User: An arginine stands out on one strand of this site, beside a loop and near a helical patch. The target is a bacterial YCII-related domain-containing protein, and the binder is an antibody Fv, numbered sequentially along each chain.

Target: MFVLLLKFSDNKAQAVQFMDGHKAWIQRGLQDGIFLLIGSLQPNRGGGILAHNTTLSDLERRVRDDPFVAEKVVTAEILEITPTMADTRLEFLLG

Starting Fv: VH: QITLKESGPTLVKPTQTLTLTCTFSGFSHNEYTLQDSWIRQPPGKALEWLASIDHEDHKFYNPSLKSRLTVTKDTSKNQVVLTMTNMDPVDTATYYCARDWLSIERYWGQGTLVTVSS VL: DIQMTQSPSSLSTSVGDRVTITCRASQDIDDGLAWYQQKPGKAPKLLIYDATVLQSGVASRFSGSGSGTDFTFTISSLQPEDVATYFCQQDRRWPQTFGQGTKLEIK

Predicted starting complex, target first:
Amino acid sequence: MFVLLLKFSDNKAQAVQFMDGHKAWIQRGLQDGIFLLIGSLQPNRGGGILAHNTTLSDLERRVRDDPFVAEKVVTAEILEITPTMADTRLEFLLG
Amino acid sequence: QITLKESGPTLVKPTQTLTLTCTFSGFSHNEYTLQDSWIRQPPGKALEWLASIDHEDHKFYNPSLKSRLTVTKDTSKNQVVLTMTNMDPVDTATYYCARDWLSIERYWGQGTLVTVSS
Amino acid sequence: DIQMTQSPSSLSTSVGDRVTITCRASQDIDDGLAWYQQKPGKAPKLLIYDATVLQSGVASRFSGSGSGTDFTFTISSLQPEDVATYFCQQDRRWPQTFGQGTKLEIK
Repeated sequence: MFVLLLKFSDNKAQAVQFMDGHKAWIQRGLQDGIFLLIGSLQPNRGGGILAHNTTLSDLERRVRDDPFVAEKVVTAEILEITPTMADTRLEFLLG
Repeated sequence: QITLKESGPTLVKPTQTLTLTCTFSGFSHNEYTLQDSWIRQPPGKALEWLASIDHEDHKFYNPSLKSRLTVTKDTSKNQVVLTMTNMDPVDTATYYCARDWLSIERYWGQGTLVTVSS
Repeated sequence: DIQMTQSPSSLSTSVGDRVTITCRASQDIDDGLAWYQQKPGKAPKLLIYDATVLQSGVASRFSGSGSGTDFTFTISSLQPEDVATYFCQQDRRWPQTFGQGTKLEIK
């Protein structure tokens, strides 16, 4: 599974122009079953996404399609986690 | 243009509860990127952040004051409200509201002086 | 909480001089620092955000530098209208915290 950090860049003022495309990209990740959780990095630092059911290569391609990434509103960092322990509500991540 | 106006009492007695209202007017930016805050400045001292509220109603409080603070918003009135309980003379300060857009644009009200005395 | 330490606490200098004010954070805040100007009885005015980025409509004589824990604010050539208190603010971590300020006066 992956943690995706979408950190605001020097070009963050352009967020308004690309926000609708960014929201649509988020919805596609949810609909495809790839994104499990979306939230904001605090304080006001961008977005965070928990992703699964994908490879690193496929996730990198998906991330490039985000208008925020393409237009450099954010920079993306992907951290891979091999799940070791989980709460019962998240046991599906272990296997 | 966003403008901010603080309203509420200017004199409060010790132990009373202070309620301040910030009223916003003008065009809003994209909602995902807005955060509203209350900040105070005691006479001759540094600014102190009190509380913030974002567009999703997530609330953030200064840990040293959290038990005394409540921040809420009323989007139908374009208002953010701060409540601070058990006021003391050391709480005498100018209270500001502020609106932050992406940490790029930060709009401040003119402030309201609140004096706490017998 | 991240403590912001400003230096000097006050400064008196001449029109046209270069002014330098420093701010140090007790922990790494990356570029999460803003510089404000505050005149008596007025709300703070944002000059610089993200440590180095000049706010729109702010004169080019103002600048900021640094990252991590050590930050510098500079006025390249002091003007009479620059008499004010200047302070830093970190917004990298909750709670946001402010420096005590530097009173700037003209001799």

How do they meet?

Model: Every structure and every effect on binding described here is a computed prediction, not a measurement. That arginine, target R45, forms a salt bridge and a backbone hydrogen bond with VL D91, with the like-charged VL R92 nearby. Along the target loop, Q42 meets VH F60, P43 meets VL W94, and N44 hydrogen-bonds to VH S103.

On the helical patch, VH N30 and Y32 cover target M19, VH W101 lies against A13 and V16, and VH I104 against K12 and A13. Target K12 also pairs with VL D50 and has a backbone hydrogen bond with VH L102, which rests on target F8.

User: What does VH S103M do?

Model: Predicted affinity is far lower than for the start. Serine hydrogen-bonds to target N44, whereas the methionine variant has no reliable binding pose. The longer side chain may not fit, though that is an inference.

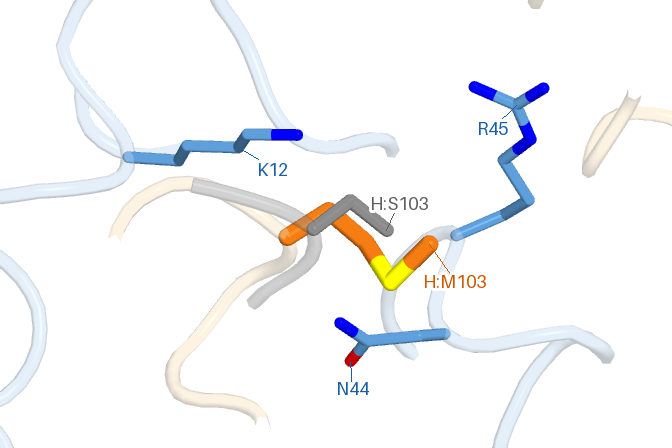
VH S103M near target K12, N44 and R45, with the old side chain gray, the new one orange and target residues blue. Dashes in these pictures mark polar contacts in a single prediction; the discussion ignores those that don't recur across predictions.

User: And VH D54I?

Model: It underperforms the start in silico by a wide margin. The aspartate only grazes target Q42, yet with isoleucine the complex cannot be modelled with confidence. So faint a contact does not explain the loss.

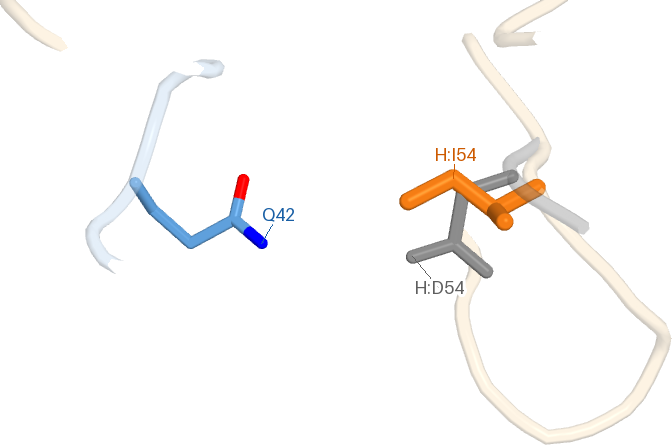
VH D54I, laid onto the earlier design's pose, with target Q42.

User: How about VH W101Q + VL G32L?

Model: Predicted affinity is about unchanged, so the start remains the running best. Glutamine gives up most of tryptophan's contact with target A13 and V16, while leucine rests against target R45, which glycine hardly reaches. Elsewhere, VH N30 gains contact with target V16 and VL D91 loses its salt bridge. Gains and losses may cancel.

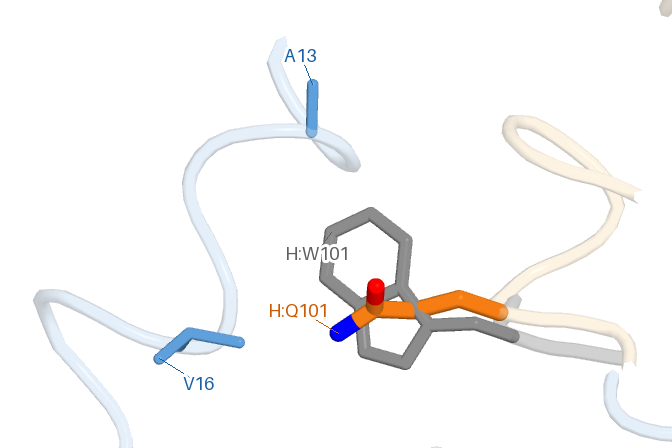
VH W101Q with target A13 and V16.

User: What happens with VL D91N?

Model: The substitution is computed to be roughly neutral. The salt bridge and backbone hydrogen bond to target R45 give way to a hydrogen bond from asparagine, suggesting that an uncharged polar partner can serve here.

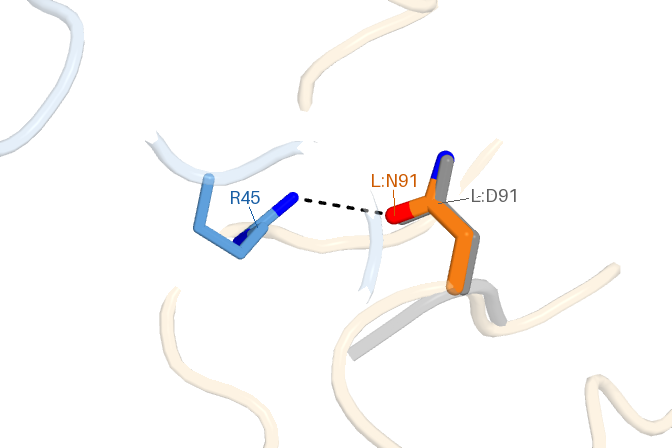
VL D91N with target R45.

User: And VH N30F + VH F60L?

Model: The pair is computed to be strongly unfavorable. The original residues lie against target M19 and Q42 respectively, but the variant yields no dependable pose. Neither substitution can be singled out as the cause.

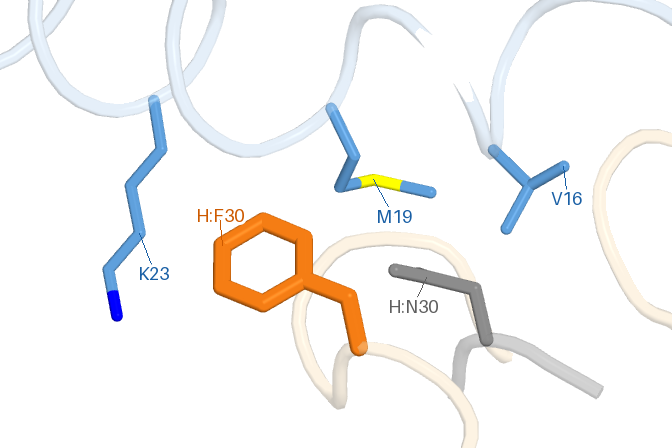
VH N30F with target V16, M19 and K23.

User: What about VL Q96F?

Model: Predicted affinity is higher, and this variant becomes the running best. Glutamine at this CDR-L3 position has no lasting target contact, while phenylalanine settles against target P43. Aromatic faces pair well with proline rings, which plausibly explains the gain.

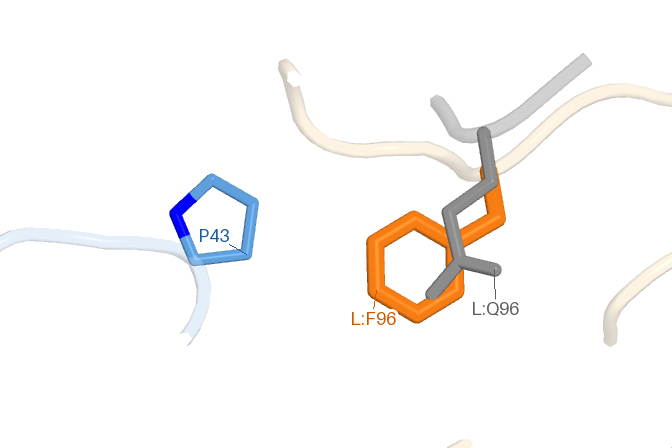
VL Q96F with target P43.

User: How does VH F60T fare?

Model: It underperforms the running best in silico. Phenylalanine in CDR-H2 leans on target Q42, and threonine keeps no stable contact, probably because it is too short to reach the loop.

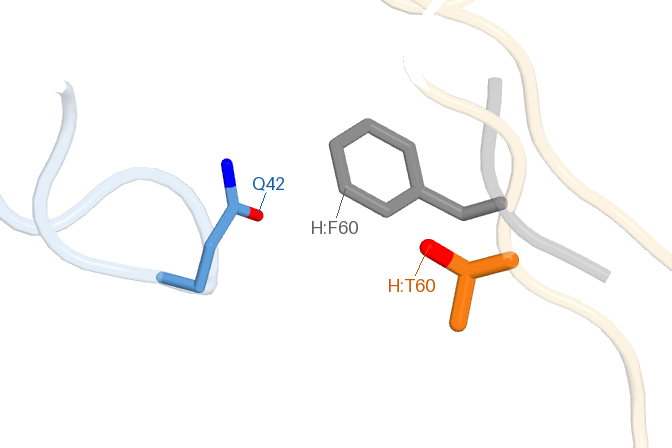
VH F60T with target Q42.

User: And VL F96S?

Model: Predicted affinity is lower, so phenylalanine stays. Small, polar serine loses the contact with target P43, supporting the idea that covering this proline matters.

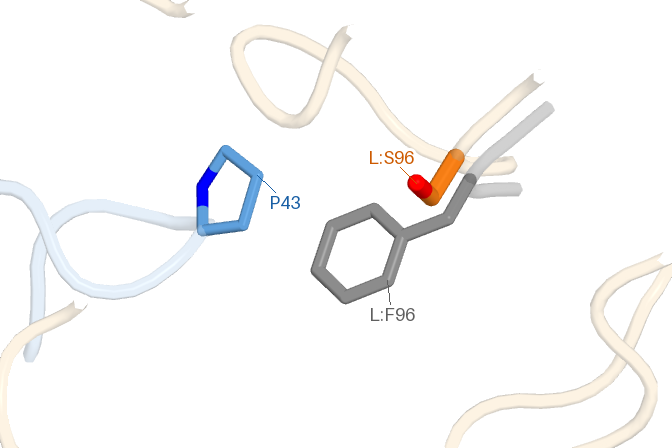
VL F96S with target P43.

User: What comes of VH S103R + VH I104W?

Model: In silico, this variant underperforms severely. In the running best, the serine only brushes target K12 and N44, and the isoleucine sits against K12 and A13. With both enlarged, no trustworthy pose emerges. Crowding at CDR-H3 would fit both this result and VH S103M, although the two substitutions here are not separated.

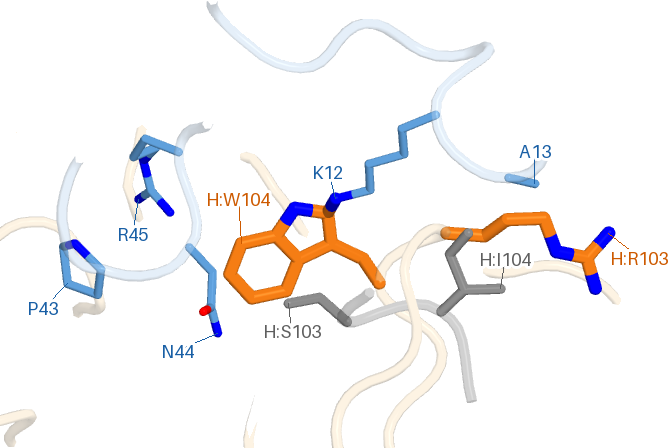
VH S103R + VH I104W with target K12, A13, P43, N44 and R45.

User: What does VL W94Y do?

Model: It leaves predicted affinity about level, and tryptophan is kept. Both residues hydrogen-bond to target Q42 and lie against P43, so either aromatic with a polar group appears to serve.

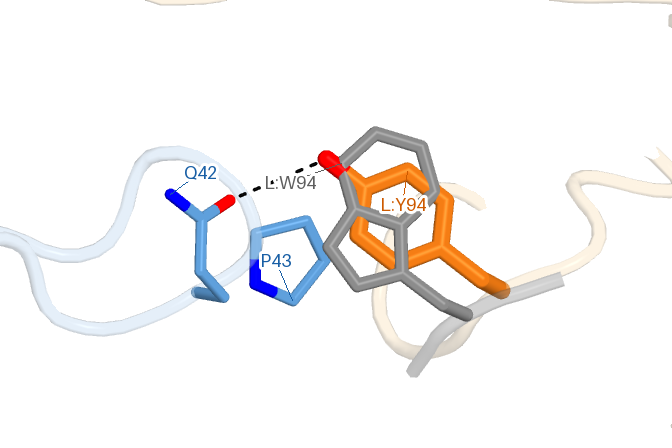
VL W94Y with target Q42 and P43.

User: And VL R93Y?

Model: This one roughly ties the running best in silico and is not carried forward. Arginine and tyrosine both merely skim target P43, which suggests a peripheral position.

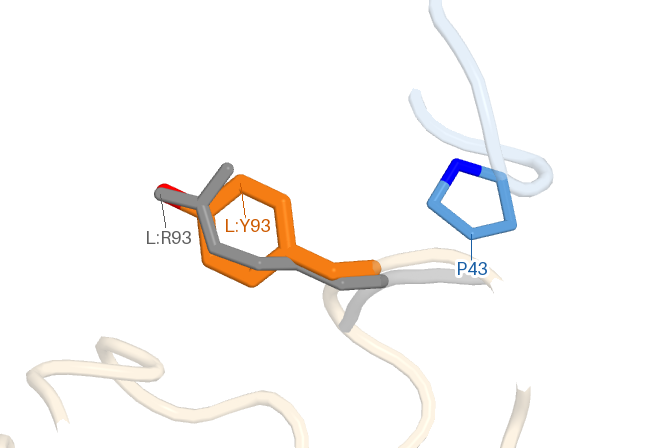
VL R93Y with target P43.

User: How about VH T33L + VH H55Y?

Model: Together they are computed to be favorable, and both join the running best. In CDR-H1, threonine only grazes target V16 and M19, whereas leucine nestles against the hydrophobic F8 and M19. Neighboring VH Y32 also gains a hydrogen bond to target D20. VH position 55 has no persistent target contact as histidine or tyrosine. The visible changes center on CDR-H1, but no variant isolates either substitution, so the credit belongs to the pair.

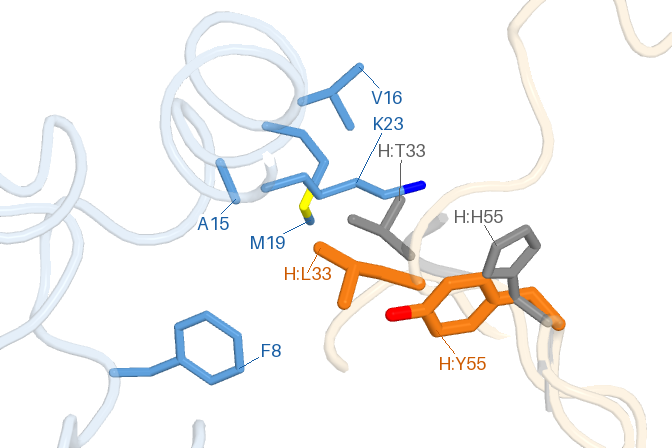
VH T33L + VH H55Y with target F8, A15, V16, M19 and K23.

User: What happens with VL F96W?

Model: Predicted affinity hardly moves, and phenylalanine stays. The larger ring makes only glancing contact with target P43. Meanwhile VH W101 loses its contacts with target A13 and V16, and VH L102 gains one with N44, perhaps a compensating shift.

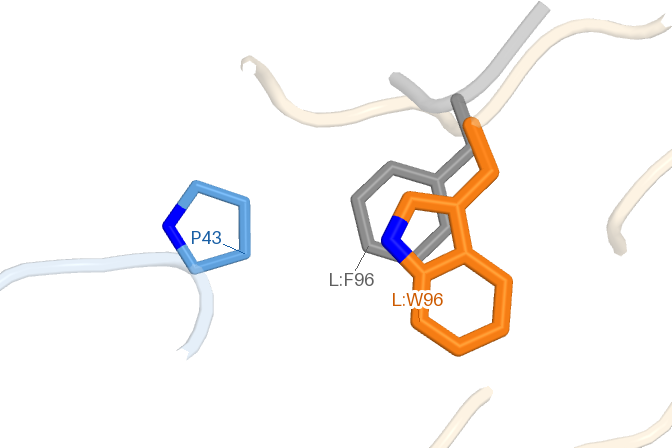
VL F96W with target P43.

User: And VH W101R + VL D91S?

Model: The combination is computed to be about neutral and is not kept. Arginine retains tryptophan's contact with target V16 but not A13. Serine keeps the backbone hydrogen bond to target R45 without the salt bridge, and VH L102 picks up target N44.

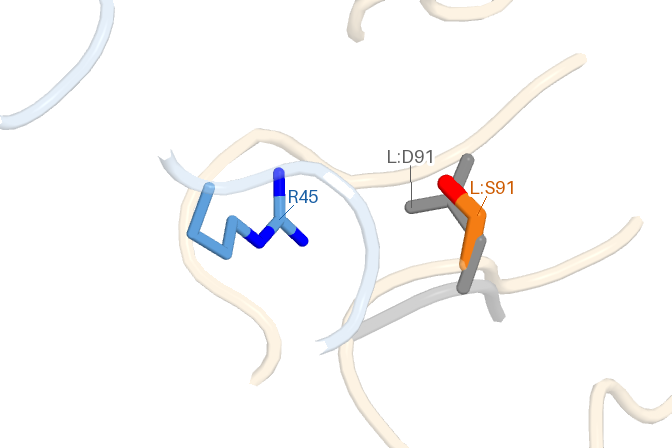
VL D91S with target R45.

User: What about VH W101R alone?

Model: It outperforms the running best in silico and takes its place. Arginine again touches target V16 and gives up A13, so the contacts do not explain the gain. The comparison suggests that VL D91S offsets the benefit in the paired variant. Lost charge may not be the whole reason, since VL D91N is tolerated in the starting design.

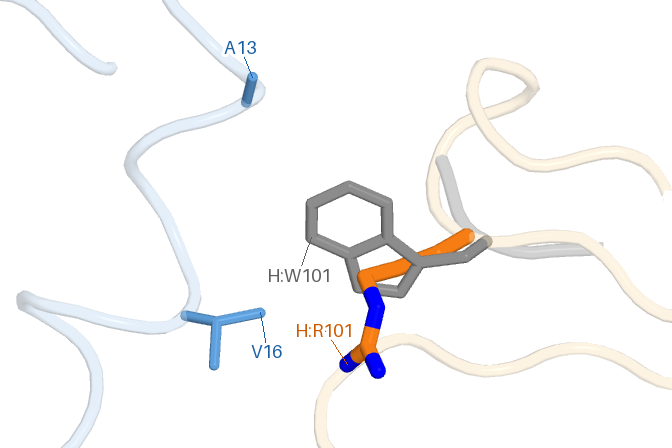
VH W101R with target A13 and V16.

User: How does VH L102I + VL G32D fare?

Model: Predicted affinity is lower, so neither is adopted. Isoleucine preserves leucine's contacts with target F8 and K12, including the backbone hydrogen bond. Aspartate lies against target R45 and forms a salt bridge where glycine scarcely reaches, and VH L33 regains a contact with target F8 that has lapsed in the running best. These contacts do not account for the drop. Isoleucine's branching near the backbone or the cost of stripping water from aspartate might contribute, but neither is isolated.

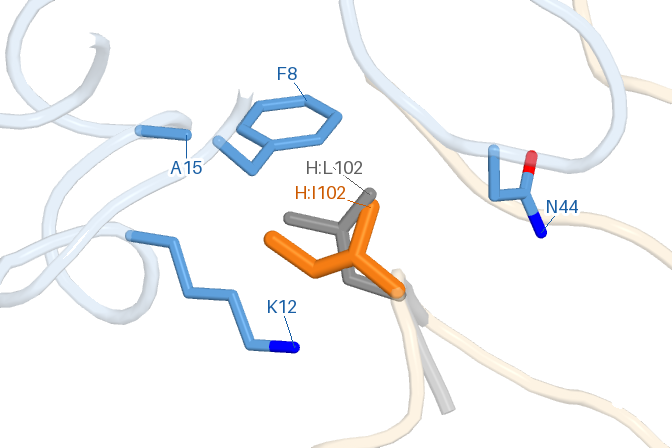
VH L102I with target F8, K12, A15 and N44.

User: Which design comes out best overall?

Model: It is the one carrying VH T33L + VH H55Y + VH W101R + VL Q96F. Its predicted affinity is far higher than the start's, and its interface is modelled with confidence.

Final Fv: VH: QITLKESGPTLVKPTQTLTLTCTFSGFSHNEYLLQDSWIRQPPGKALEWLASIDYEDHKFYNPSLKSRLTVTKDTSKNQVVLTMTNMDPVDTATYYCARDRLSIERYWGQGTLVTVSS VL: DIQMTQSPSSLSTSVGDRVTITCRASQDIDDGLAWYQQKPGKAPKLLIYDATVLQSGVASRFSGSGSGTDFTFTISSLQPEDVATYFCQQDRRWPFTFGQGTKLEIK

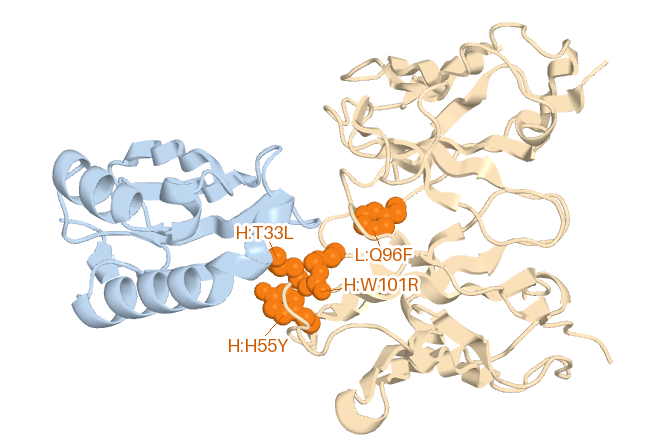
The whole final complex, with the target pale blue, the binder pale orange and side chains that differ from the start as orange spheres.

User: So what does this target want from a binder?

Model: At the target's Q42 and P43 loop, the predictions favor aromatic rings: phenylalanine at VH 60, tryptophan or tyrosine at VL 94, and phenylalanine at VL 96, where tryptophan does about as well. On the helical patch, they favor arginine over tryptophan at VH 101, against target V16, and leucine at VH 33, against target M19, together with tyrosine at VH 55. VH Y32 spans target V16, M19, D20 and K23 in the final model, though it is never varied.

The favored design also surrounds target K12 with the aliphatic VH L102 and I104 and the acidic VL D50. For target R45, aspartate at VL 91 serves, with asparagine a plausible alternative.

The predictions argue against small polar residues at VH 60 and VL 96, methionine at VH 103, enlarging VH 103 and 104 together, and isoleucine in place of VH D54. They also disfavor VH N30F + VH F60L and VH L102I + VL G32D, the latter showing that an extra salt bridge does not guarantee higher predicted affinity.